# Editing a minibinder against a MazE/MazF modulator

The target is the transcriptional modulator of MazE/toxin MazF from the Parcubacteria group.

Target sequence: MGILNYIPERGDIVKLDLSPTKGHEQSGYRPMLVVTLKKYNHLSGLMLICPITRTVRDGMFEVLINTAKARGVALSDQIRTIDWKARKVKYIGKAPHETVAEVCYKLGLLIKGE

Starting minibinder: MSLLERVDRRALPALVFFVLFGEDGDEDAVSDAVYEELVRYVRASDGTPAEKRRQIDAFERILAR

All structures and binding effects described here are computed, not measured.

## 1. R54→H

Is the R54→H mutant predicted to bind more strongly than the starting design?

Result: No, more weakly. In the binder's third helix, R54 hydrogen-bonds to the backbone of target S44 and forms a salt bridge with target D83. The mutant cannot be placed reliably. Histidine is shorter and mostly uncharged, so it probably cannot replace those interactions.

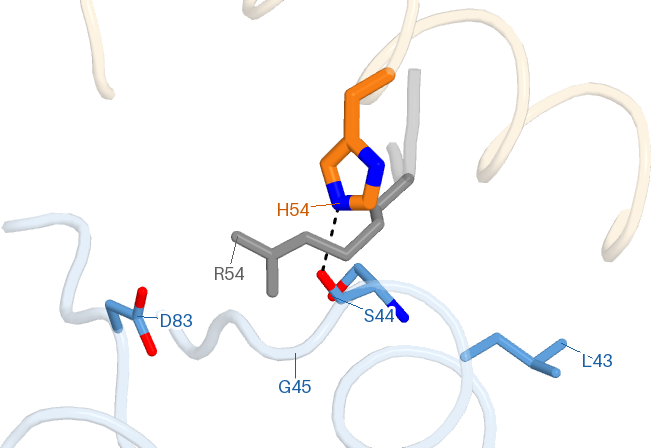
R54→H near target S44 and D83, with the old side chain in gray, the new one in orange and target residues in blue. Throughout, dashed lines are the polar contacts of just the one model drawn; the text follows the consensus of the predictions, so the two can differ.

## 2. L3→E and R6→Q

Do L3→E and R6→Q together strengthen the binder's predicted hold on the target?

Result: No, it stays roughly where it was. Both edits lie in the binder's N-terminal loop. E3 keeps the leucine's contact with target L110 and adds target F61. Q6 gives up the arginine's salt bridge with target D77 and only grazes D77 and Q78, while binder D8 gains contact with target R80. Gains and losses may cancel. Neither edit is kept.

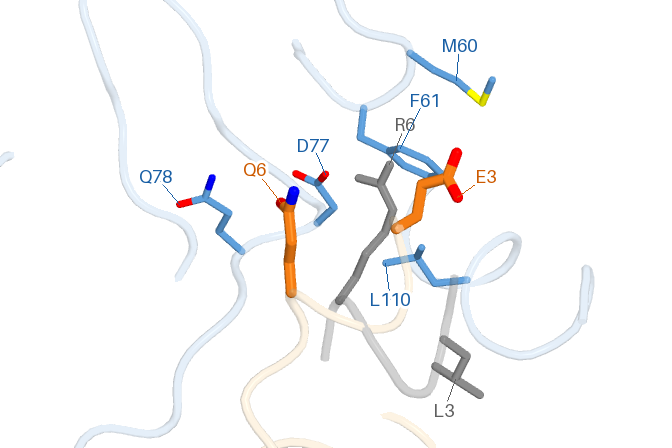
L3→E and R6→Q near target F61, D77, Q78 and L110, with the old binder laid onto the new pose.

## 3. A58→Q

What happens to predicted binding in the A58→Q mutant?

Result: It falls sharply. A58, in the binder's third helix, nestles against target Y40, L43 and S44. With glutamine there, no dependable binding arrangement emerges. A space that suits a methyl group is probably too tight for a longer, polar side chain.

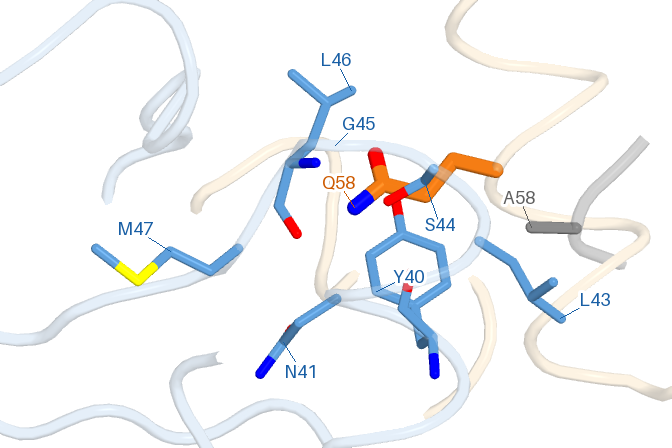
A58→Q laid onto the earlier pose, near target Y40, L43 and S44.

## 4. R6→L and F59→M

Should the mutant with R6→L and F59→M be expected to gain binding?

Result: No, it is predicted to lose binding, and its position on the target is uncertain. Leucine in the binder's N-terminal loop cannot form R6's salt bridge with target D77. Methionine in the third helix removes the aromatic ring that rests on target Y40. Either change, or both, could be responsible.

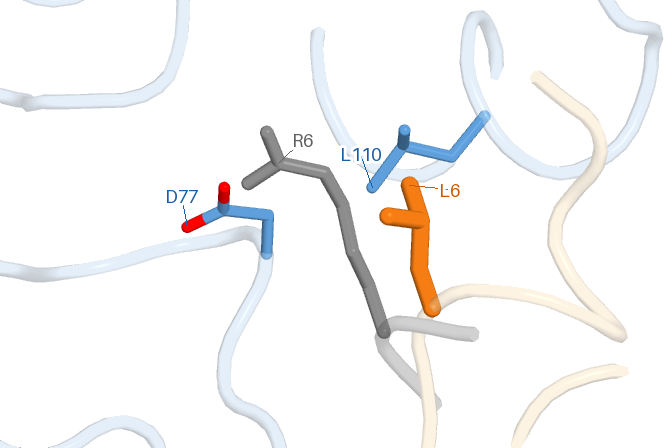
R6→L, one of the two edits, near target D77 and L110.

## 5. G47→Y

Is predicted binding enhanced by G47→Y?

Result: Yes, enhanced. Binder G47 lies in the loop before the third helix and has no lasting contact with the target. Tyrosine reaches out to lie against target L46 and hydrogen-bond to target T81, a pairing that suits its nonpolar ring and polar tip. This apparently outweighs the contacts lost by binder L15 (with target L48 and I79) and binder E51 (with target L46). The mutant becomes the best design so far.

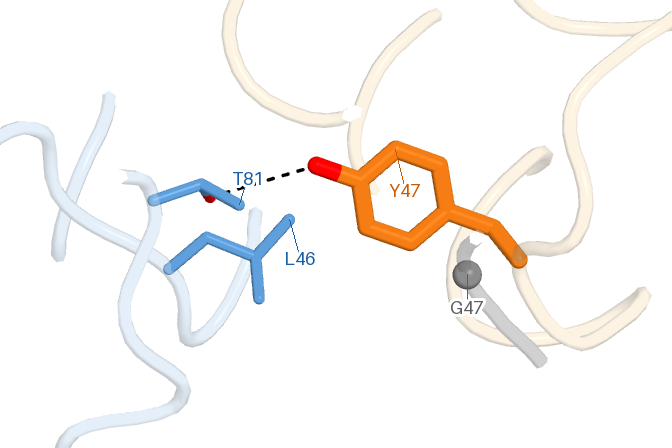
G47→Y beside target L46 and T81.

## 6. A11→V

Is the A11→V mutant predicted to be a stronger binder than the best design so far?

Result: No, a weaker one. A11, in the binder's first helix, touches target R80. Valine also reaches target L48 and I79, but farther along the helix, binder V19 loses target G108. The branched side chain may nudge the helix out of its seat, so extra local contacts need not mean a better fit.

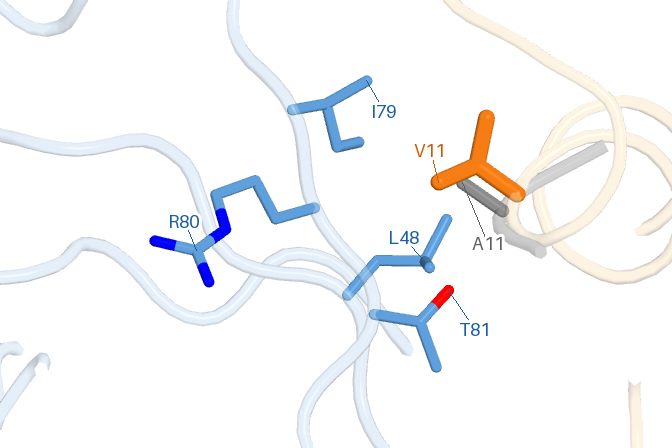
A11→V beside target L48, I79 and R80.

## 7. D57→P

Does D57→P strengthen the modelled grip on the target?

Result: No, predicted binding gets much weaker, with no trustworthy placement. Binder D57 only brushes target L43, so losing that contact is an unlikely explanation. Proline cannot donate a backbone hydrogen bond and probably distorts the third helix, which presents the neighboring A58 and F59 to the target.

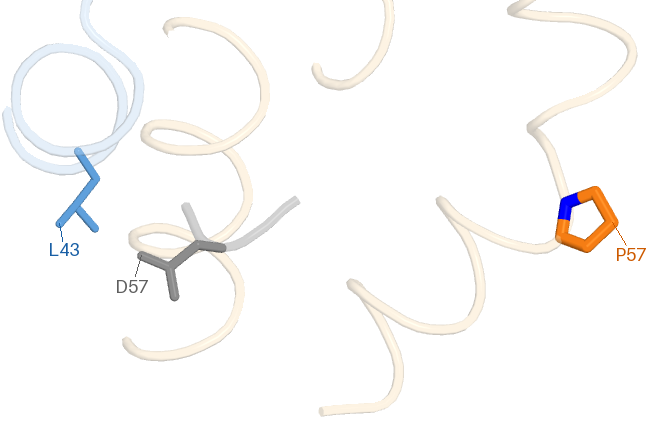
D57→P laid onto the earlier pose, near target L43.

## 8. F59→V

What does F59→V do to predicted binding?

Result: It lowers it greatly. Binder F59 sets its ring against target Y40, and the valine mutant finds no convincing fit. Valine lacks the reach and flat face of phenylalanine, which suggests that being hydrophobic is not enough here. The ring may also support the binder's own fold.

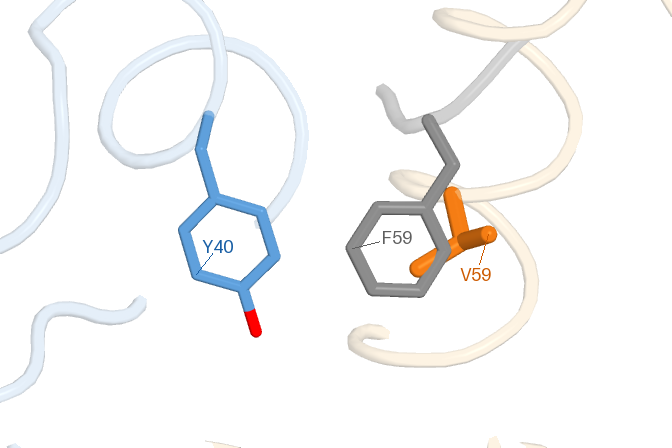
F59→V beside target Y40.

## 9. F18→P

Should F18→P be considered a predicted gain in binding?

Result: No, it is a large predicted loss. From the binder's first helix, F18 covers target T36, L37 and Y40. The mutant's placement is unreliable. Proline both removes that broad nonpolar surface and tends to break helices, and this edit cannot separate the two effects.

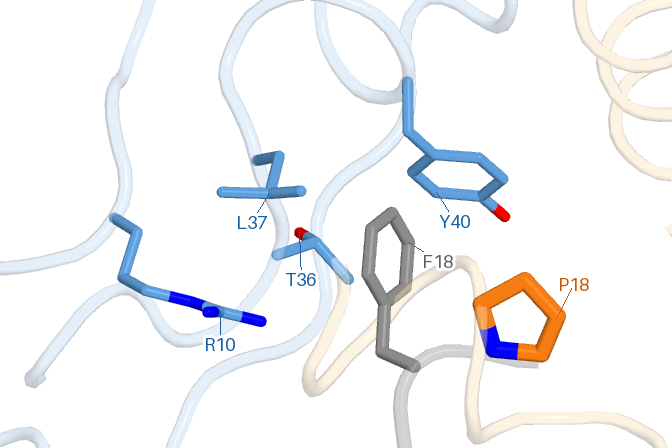
F18→P near target T36, L37 and Y40.

## 10. A11→F and F59→L

Is modelled binding enhanced by A11→F together with F59→L?

Result: No, it is greatly diminished, and the complex is poorly defined. The first edit puts a bulky ring where binder A11 meets target R80, and the second takes a ring away from target Y40. Crowding at one site and poorer packing at the other would fit the valine mutants at both positions, but neither edit can be singled out.

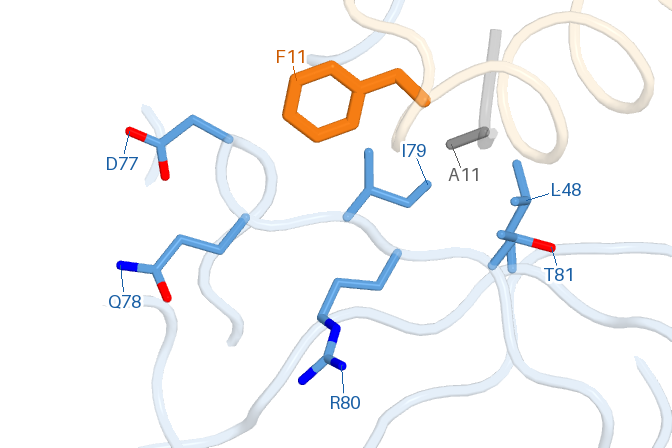
A11→F, one of the two edits, laid onto the earlier pose near target L48, I79 and R80.

## 11. R54→M and F59→I

Is the mutant with R54→M and F59→I expected to bind more strongly than the best design so far?

Result: No, far more weakly, and it has no dependable position on the target. Both edits are in the binder's third helix. Methionine lacks the donor groups with which R54 can hydrogen-bond to the backbone of target S44, and isoleucine offers target Y40 no ring. Both losses may contribute.

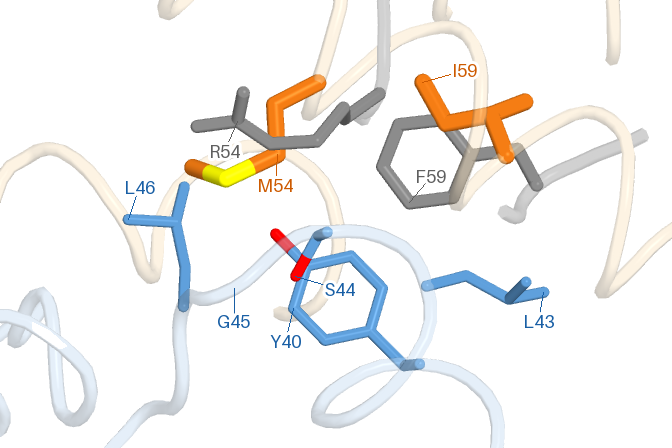
R54→M and F59→I laid onto the earlier pose, near target Y40 and S44.

## 12. A14→L

Does A14→L strengthen the binder's computed hold?

Result: No, predicted binding gets weaker. A14, in the binder's first helix, fits against target Y40 and L48, whereas the larger leucine keeps no consistent target contact. Binder F18 also loses target L37 and Y40, although binder I62 picks up target L43. Leucine seems too big for the site, forcing the interface to rearrange.

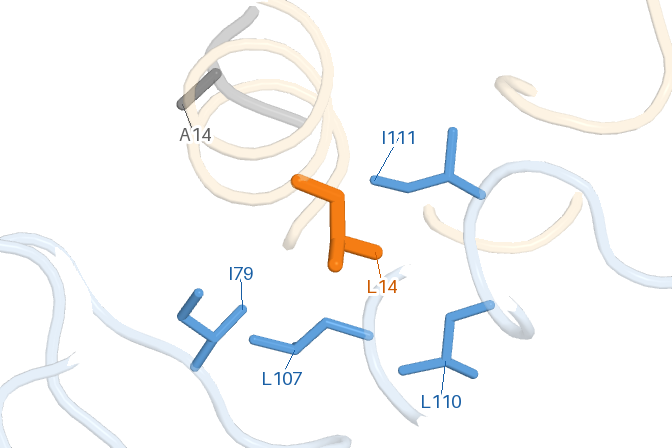
A14→L with the old binder laid onto the new pose, near target I79, L107, L110 and I111.

## 13. A58→K

What happens to predicted binding with A58→K?

Result: It drops steeply. In the best design so far, binder A58 sits against target Y40 and L43, and the lysine mutant cannot be positioned with any certainty. Charged lysine and neutral glutamine fare similarly here, which points to their shared length and polarity as the problem.

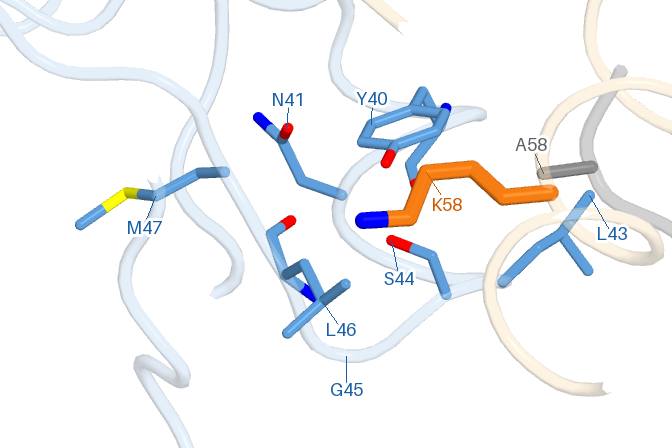
A58→K laid onto the earlier pose, near target Y40, L43 and S44.

## 14. L4→M

Should the L4→M mutant be expected to gain binding?

Result: No, it loses binding in the prediction. L4, in the binder's N-terminal loop, rests on target I111, while methionine only skims target L110 and I111. Binder R6 regains its salt bridge with target D77, and binder R10 its backbone hydrogen bond to target T81, yet these do not compensate. The more flexible methionine may anchor the loop less well.

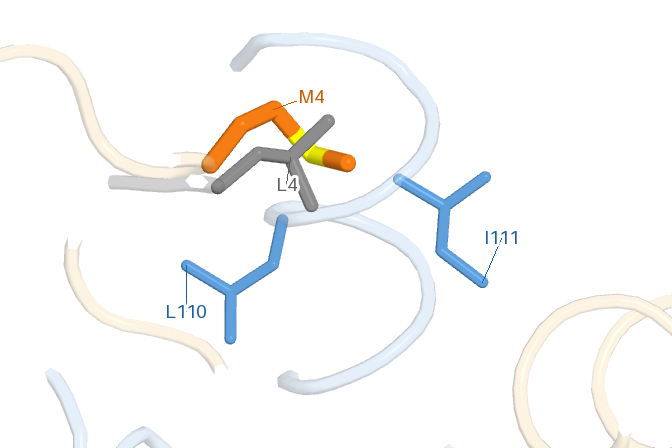
L4→M beside target L110 and I111.

## 15. L15→Y

Is predicted binding to the target enhanced in the L15→Y mutant?

Result: No, it is much diminished. L15, in the binder's first helix, lies against target L107 and I111. With tyrosine, no reliable complex emerges. Its rigid ring probably crowds this nonpolar patch, and its hydroxyl may be buried without a partner.

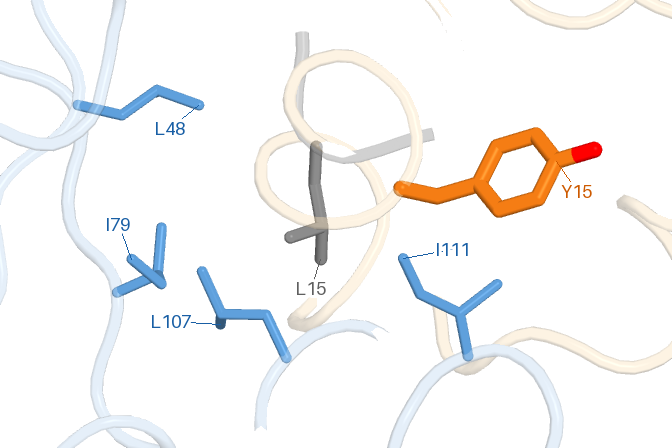
L15→Y near target L48, I79, L107 and I111.

## 16. F21→Y and G22→E

Is the mutant with F21→Y and G22→E predicted to bind more strongly than the best design so far?

Result: Yes, more strongly. Both edits lie in the binder's first helix. F21 only grazes target L37, and Y21 makes no persistent contact. G22 is just within reach of target R10, and E22 forms a salt bridge with it. Binder L15 also regains target I79. The new charge pair is a plausible cause, but neither edit is tested alone. Both are carried forward.

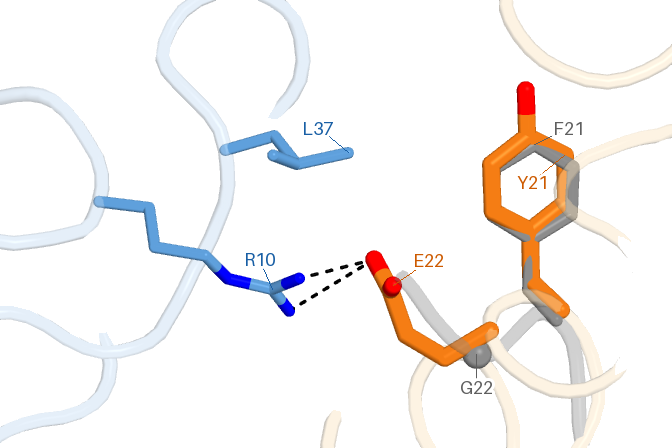
F21→Y and G22→E near target R10 and L37.

## 17. L3→R

Does L3→R strengthen the predicted hold on the target?

Result: Yes, it strengthens it. In the binder's N-terminal loop, L3 touches target F61 and L110. Arginine lets go of F61, lies along target L110 and G113, and hydrogen-bonds to the backbone of target L110 and I111. Carbonyls exposed at the end of a helix, as these likely are, suit its positive tip.

Binder R6 also gains contact with target Q78. Binder D8 meets target R80 and forms a backbone-to-backbone hydrogen bond with target I79, while binder L15 loses I79. The mutant becomes the best design so far.

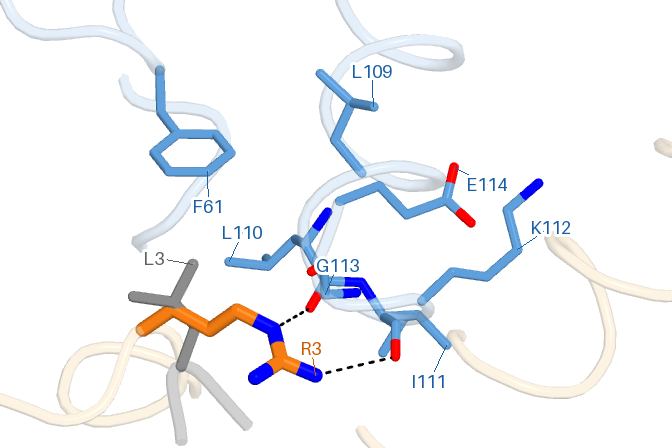
L3→R near target F61, L110, I111 and G113.

## 18. V16→L

What happens to modelled binding in the V16→L mutant?

Result: It goes down. In the binder's first helix, valine and leucine both contact target I111. However, binder R3 loses both hydrogen bonds to the target backbone, and binder R6 loses target Q78. Binder L4, V7 and R10 gain contacts with target I111, L110 and T81, respectively, without making up the difference. The larger side chain may displace the N-terminal loop. V16 stays.

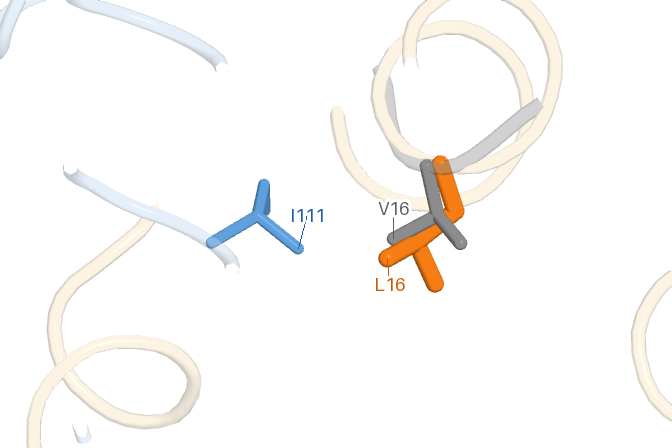
V16→L beside target I111.

## The overall best design

The best design comes from mutant 17 and carries L3→R, F21→Y, G22→E and G47→Y. It is predicted to bind far better than the starting design, with a confidently modelled interface.

Final sequence: MSRLERVDRRALPALVFFVLYEEDGDEDAVSDAVYEELVRYVRASDYTPAEKRRQIDAFERILAR

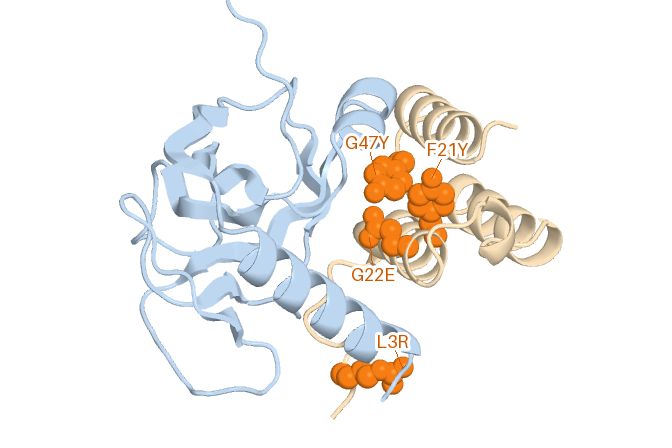
The final complex, with the target in pale blue, the binder in pale orange and the side chains that differ from the start as orange spheres.

## What this target wants from a binder

The predictions favor a closely fitted nonpolar core. Target Y40 is central, met by aromatic rings at binder positions 18 and 59 and by alanines at 14 and 58. Binder position 11, facing target L48, I79 and R80, also does best with alanine. The target helix spanning L107 to I111 suits aliphatic side chains, supplied by binder L4, L15, V16 and V19.

Around that core, the predictions favor polar groups with specific partners: arginine at binder position 3 for the backbone of target L110 and I111, arginine at 54 for the backbone of target S44, and tyrosine at 47 for target L46 and T81. Glutamate at 22 pairs with target R10, though its benefit is seen only alongside Y21.

The predictions argue against enlarging binder positions 11, 14, 15, 16 or 58, trading L4 for methionine, replacing the ring at 59 with a nonaromatic side chain, or putting proline into either contacting helix.